Substitutions in a nanobody against a Pseudomonas Hpt domain-containing protein

The nanobody covered a mostly helical patch of its target, an Hpt domain-containing protein from Pseudomonas. There, leucines and a cysteine lay among glutamates and glutamines. Structures and binding outcomes were all computed, and none came from measurement.

Target sequence: MKAPWVSGLERSAPDRPDAPGSFQLSAEDKRVLTHMFLETSHEDLQLLECALLGAQPGEVLHRVHRLHGAALTAGATPMLAELESFERVLREAAHIPTDSQERLIRLRQQLAQYQQR

Starting nanobody: QVKLEESGGGLVQAGRSLRLSCAASEHLSSLKAMGWFRQAPGKERESVAVIYISDGAASYADSVKGRFTISRDNAKKTLYLQMNSLKPEDTAVYYCAAVQLGSTKWSSWGQGTQVTVSS

Predicted complex (target, then binder):
């Protein structure tokens, strides 16, 4: 049975660069995108914890979905695997999984490792 | 454990505003998060708003988004809930709560303040 709060969060086309006039990523462009990934992901992880503490399953799924898309774009492979698993469980569960805080701890560690690479 | 005391509740007409305060017994920087919860008669207690103390990141229940704002004032050791465009459905006892640094559990609770919204 699919959890009722997931009906509006079907997987959609990812947000891709929409600049058809540029097919090149300079080293500076990659550095800027990495910085944006780190900043937005730190913010989304804080908002994810707020949603977990508030027992707000729709907001939890929203934040996990955003992090999933960002990790995909950034090639953050350990985070991507964790986020794929977390999003799948959230879409199938009737409640926030009991291991969600442990998953959040792992995601924070994985982001920190990505930043150090 | 931090001690929490709510104030600012009362009787108010629908469409009006009310601001709740929660005084903490210690500096808020010792806390990870604070929140407002509410419980209407015959219903389970529900989360209203949560704020992360370090950077002010906040999350809201869908039923209050756009109407309620959670904030804190570190100097006054106080958490606030600004409640605008109040509806009779907002009638409840409102509780302030806190999570300690290093925890994931709501371990400190105020005694509650009644908010009654008349039509």
């Amino acid at each position: 049975m699919k959890a009722p709060w997931v009906s509006g969060l079907e997987r959609s086309a990812p947000d891709r660069p929409d600049a058809p006039g540029s097919f090149q990523l300079s080293a500076e462009d990659k550095r800027v995108l990495t910085h944006m990934f780190l900043e937005t992901s730190h913010e989304d992880l804080q908002l994810l914890e707020c949603a977990l503490l508030g027992a707000q399953p729709g907001e939890v799924l929203h934040r996990v979905h955003r992090l999933h898309g960002a990790a995909l774009t950034a090639g953050a492979t350990p985070m991507l695997a964790e986020l794929e698993s977390f999003e799948r469980v959230l879409r199938e569960a009737a409640h926030i999984p009991t291991d969600s805080q442990e998953r959040l701890i792992r995601l924070r560690q994985q982001l920190a490792q990505y930043q150090q690479r | 454990q931090v001690k929490l005391e709510e104030s600012g509740g009362g009787l108010v007409q629908a469409g009006r505003s009310l601001r709740l305060s929660c005084a903490a017994s210690e500096h808020l920087s010792s806390l990870k998060a604070m929140g407002w919860f509410r419980q209407a008669p015959g219903k389970e207690r529900e989360s209203v708003a949560v704020i992360y103390i370090s950077d002010g990141a906040a999350s809201y229940a869908d039923s209050v988004k756009g109407r309620f704002t959670i904030s804190r004032d570190n100097a006054k050791k106080t958490l606030y809930l600004q409640m605008n465009s109040l509806k009779p459905e907002d009638t409840a006892v409102y509780y302030c709560a806190a999570v300690q640094l290093g925890s994931t559990k709501w371990s400190s609770w105020g005694q509650g303040t009644q908010v009654t919204v008349s039509s």

Numbering is sequential along each chain, with no antibody scheme applied. All substitutions were in the binder, and each variant was built on the running best, initially the starting nanobody.

The first variant combined S59G in CDR2 with T104Y in CDR3. S59 had touched target C50 and hydrogen-bonded to target Q56, while T104 lay against target Q101. The pair was predicted to weaken binding greatly. No reliable pose emerged, leaving the responsible substitution unknown.

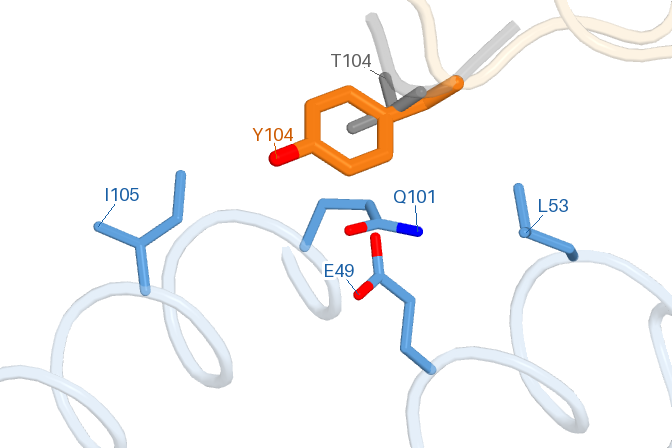
T104Y near target E49, L53, Q101 and I105, with the old side chain gray, the new orange and target residues blue. In every panel, a dashed line is a polar contact in that particular model; only those that persist from model to model count as bonds in the text.

V50M and W106M came next. V50 in CDR2 had rested on target C50 and L53, and W106 in CDR3 on L53, also hydrogen-bonding to its backbone. This was likely a much poorer binder than the running best. Its placement was uncertain. Methionine cannot supply tryptophan's ring NH, which may have mattered.

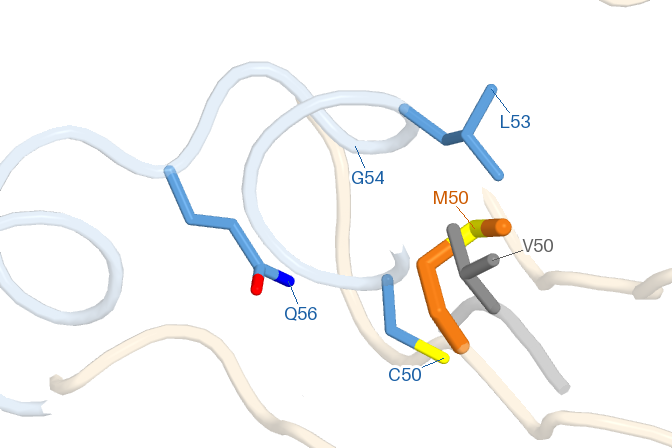
V50M near target C50, L53, G54 and Q56.

V50I changed the same valine, alongside D55Y at a CDR2 aspartate that hydrogen-bonded to target Q46. Per the model, binding moved sharply downward. Without a dependable pose, crowding by either larger side chain remained a guess.

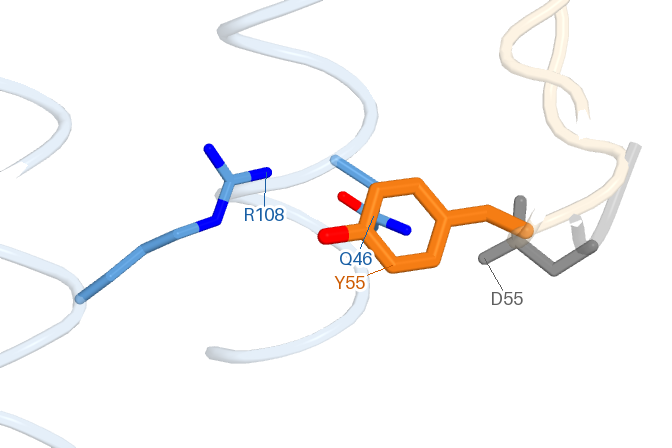
D55Y, overlaid on the earlier pose, near target Q46 and R108.

S59V alone replaced the serine that met target C50 and Q56. It was predicted to strengthen binding and became the running best. Valine gave up the Q56 hydrogen bond but lay against target L47, C50 and E59, suggesting that nonpolar contact was worth more here. Binder Y52 took over hydrogen bonding to target Q46 from D55, and binder V50 lost touch with target L53.

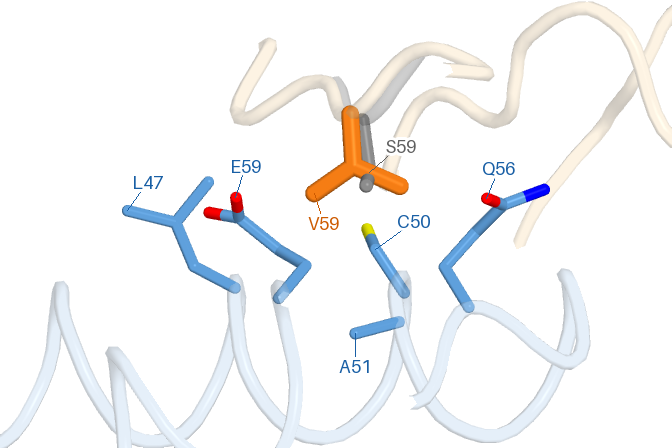
S59V near target L47, C50, A51, Q56 and E59.

V50F and V59I enlarged both valines that touched target C50. The result was likely a far poorer binder than the running best. The model could not place it with confidence, perhaps because room around the cysteine was limited.

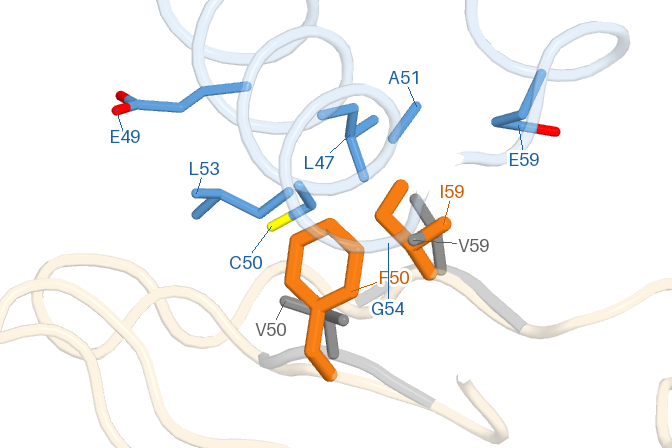
V59I and V50F, overlaid on the earlier pose, near target L47, C50, L53 and neighbors.

Y52R was paired with A58T in CDR2. Y52 had covered target Q46, E49 and C50, hydrogen-bonding to the first two, whereas A58 only grazed target L47. Modelled binding moved downward. Arginine kept hold of Q46 and formed a salt bridge with E49, but left C50 and brought its positive charge near target R108. T58 merely brushed C50. Binder V50 and V59 gained contacts, while A57 left target L47 and K65 lost its salt bridge to target E59. Those losses and the repulsion may have outweighed the gains.

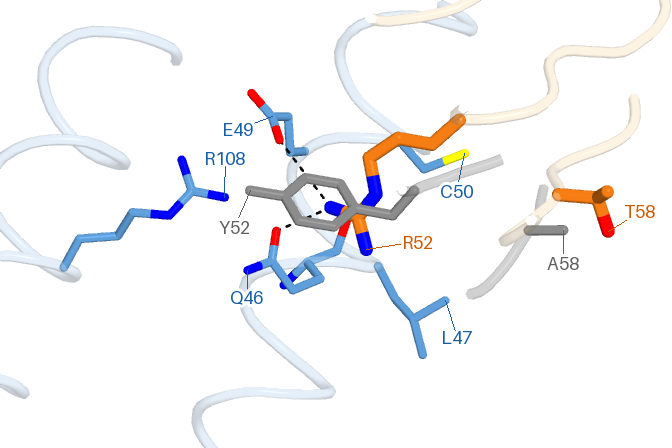
Y52R and A58T near target Q46, L47, E49, C50 and R108.

K32R changed a CDR1 lysine salt-bridged to target E49, and A57R a CDR2 alanine resting on target L47. Together they were predicted to weaken binding severely. No trustworthy pose was found, so contacts offered no explanation.

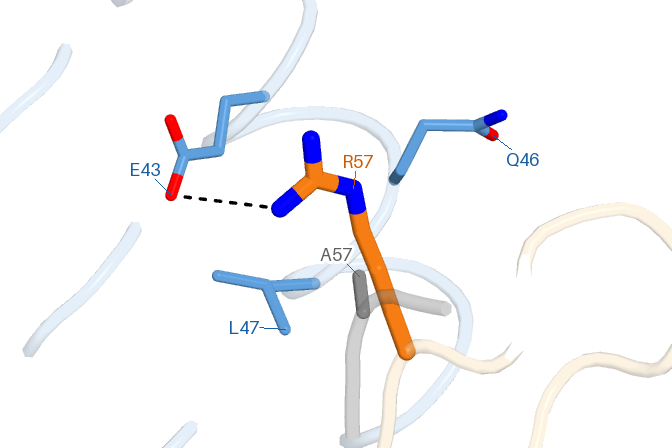
A57R near target E43, Q46 and L47.

In CDR3, V99Y replaced a valine against target L53, and S103D a serine with no lasting target contact. This was likely a much poorer binder than the running best. The pose was unresolved, and the effects of bulk and charge could not be separated.

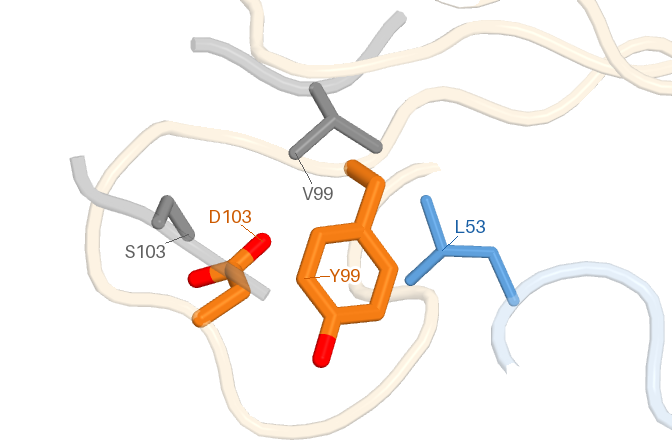
V99Y and S103D near target L53.

A58D and W106L altered the alanine skimming target L47 and the tryptophan holding target L53. Computed binding fell steeply, with no convincing pose. Like methionine, leucine lacks the ring and its hydrogen-bond donor, although the added aspartate could also have contributed.

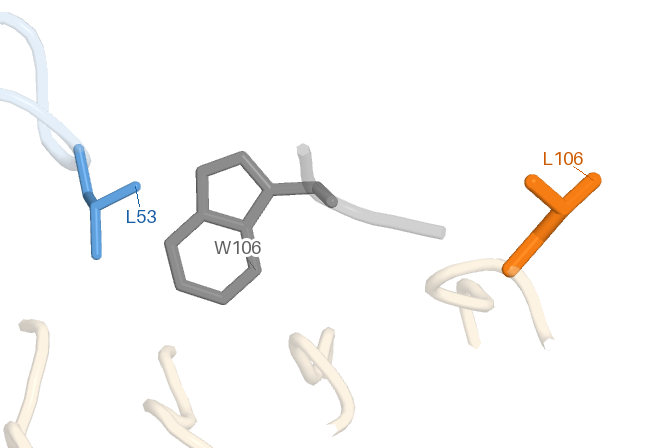
W106L, overlaid on the earlier pose, near target L53.

Y52Q and A57S changed the tyrosine over target Q46, E49 and C50 and the alanine on target L47. They were predicted to strengthen binding, and both entered the running best. Glutamine kept the hydrogen bonds and the contact with C50, and also bonded to the Q46 backbone. Serine stayed on L47, and binder D55 again hydrogen-bonded to target Q46, now pressing against it too. A slimmer residue at 52 may have let the loop settle, but neither substitution was tested alone.

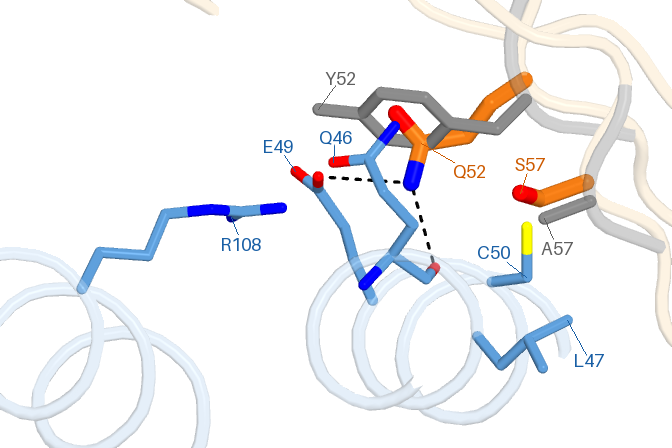
Y52Q and A57S near target Q46, L47, E49, C50 and R108.

V50I returned with I51V, at neighbors that respectively rested on and grazed target C50. The variant was likely a far poorer binder than the running best and had no credible pose. Every replacement of V50 had added bulk and met this result, which suggested a tight site, though each had come with a second substitution.

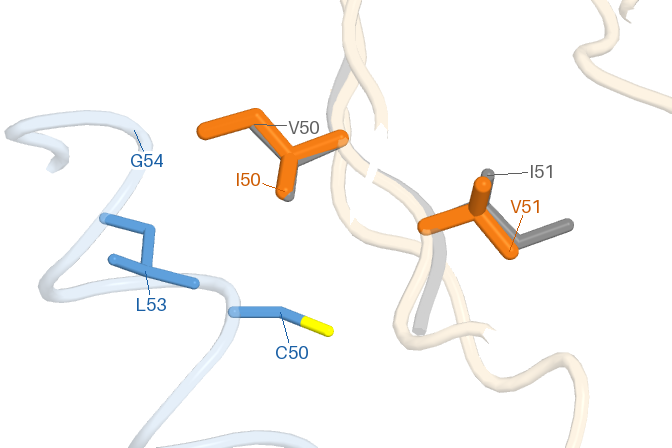
V50I and I51V, overlaid on the earlier pose, near target C50, L53 and G54.

D55E lengthened the aspartate bonded to target Q46, and V59N replaced the valine on target L47, C50 and E59. Per the model, binding dropped sharply. Glutamate still touched Q46 but lost the hydrogen bond, and binder Q52 lost one to Q46 as well. Asparagine kept C50 but traded L47 and E59 for target A51 and Q56. Disturbed hydrogen bonding and a polar group in a nonpolar spot were both plausible causes.

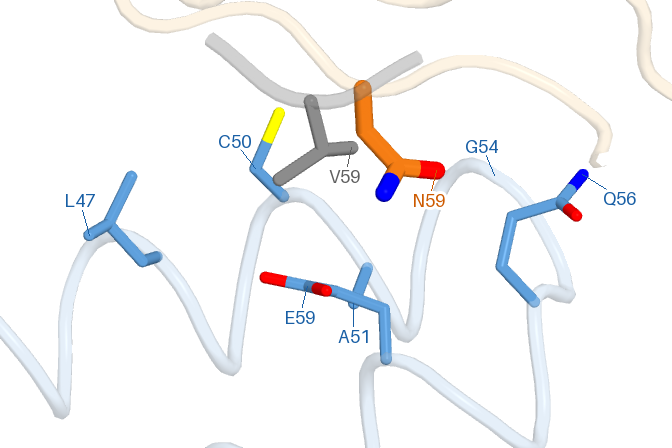
V59N near target L47, C50, A51, G54, Q56 and E59.

Q52R and T104P replaced the glutamine bonded to target Q46 and E49 and the threonine on target Q101. They were predicted to weaken binding greatly. Arginine again bridged to E49 while approaching target R108, and binder D55 lost its hold on Q46. Proline left Q101 and only brushed target L53. Charge repulsion fitted both arginine variants, though proline may also have distorted CDR3.

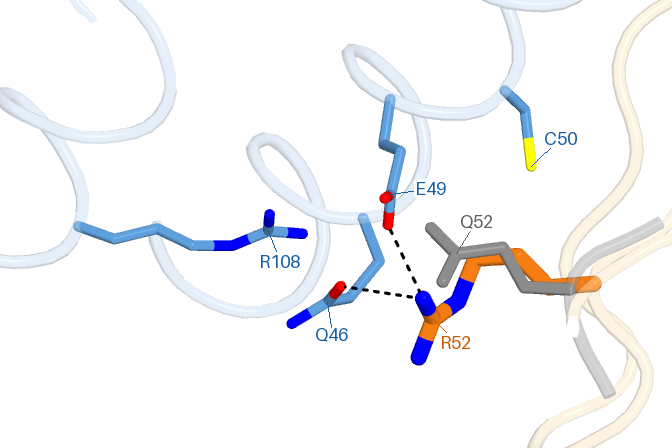
Q52R near target Q46, E49, C50 and R108.

S57R and T104S changed residues lying on target L47 and Q101, respectively. This was likely a much poorer binder than the running best. Both contacts survived, arginine added a salt bridge to target E43, and binder V50 and V59 reached target G54 and A51. However, binder D55 left target Q46 and binder Q52 lost a hydrogen bond to it. The gains apparently could not offset this disruption.

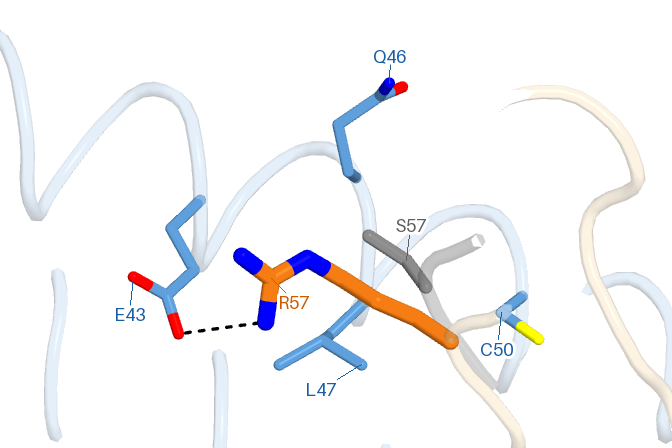
S57R near target E43, Q46, L47 and C50.

Q52L and T104I replaced the glutamine bonded to target Q46 and E49 and the threonine against target Q101. Modelled binding moved upward, and both joined the running best. Leucine gave up the hydrogen bonds but lay across Q46, E49 and C50, while isoleucine stayed on Q101. Glutamine and glutamate have hydrocarbon stems that nonpolar side chains can cover, which may explain the gain. Each substitution's share was unknown.

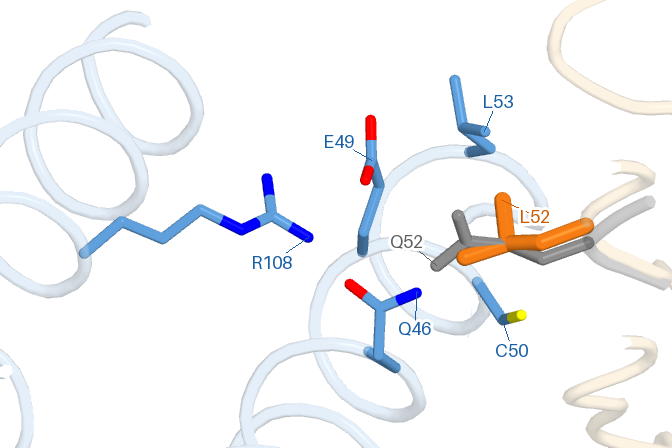
Q52L near target Q46, E49, C50, L53 and R108.

L52W alone changed that leucine over target Q46, E49 and C50. It was predicted to weaken binding severely, and no reliable pose remained. Since tyrosine had been accommodated, the wider double ring probably exceeded the available space.

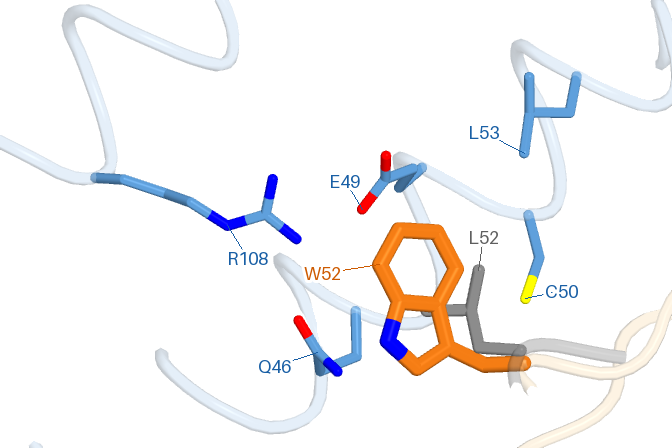
L52W, overlaid on the earlier pose, near target Q46, E49, C50, L53 and R108.

The best design overall carried Y52L, A57S, S59V and T104I. It had a confidently modelled interface and was predicted to bind far better than the start.

Final nanobody: QVKLEESGGGLVQAGRSLRLSCAASEHLSSLKAMGWFRQAPGKERESVAVILISDGSAVYADSVKGRFTISRDNAKKTLYLQMNSLKPEDTAVYYCAAVQLGSIKWSSWGQGTQVTVSS

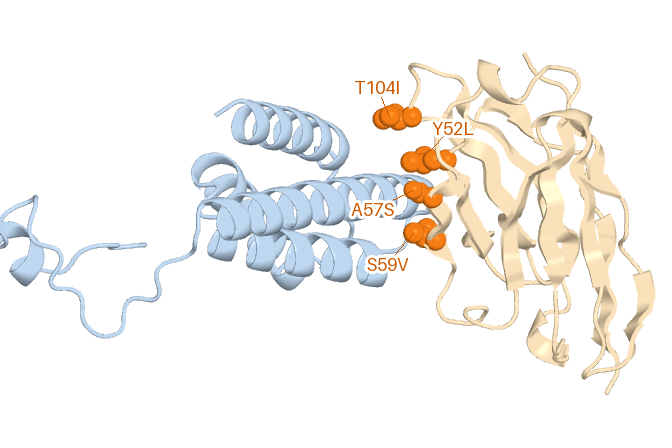
The whole final complex, with the target pale blue, the binder pale orange and side chains differing from the start as orange spheres.

The predictions favored modestly sized nonpolar side chains around target L47 and C50: valine at binder 50 and 59, and leucine at 52. In CDR3 they favored tryptophan at 106 on target L53 and isoleucine at 104 on target Q101. Polar anchors surrounded this core, with binder D55 bonded to target Q46, binder K32 and K65 paired with target E49 and E59, and framework S47 bonded to target G54 and Q56.

The predictions disfavored tryptophan at binder 52. Less certainly, because these came in pairs, they disfavored extra bulk at 50, glycine, isoleucine or asparagine at 59, replacing D55 or W106, and arginine at 52 or 57, even where it formed a new salt bridge.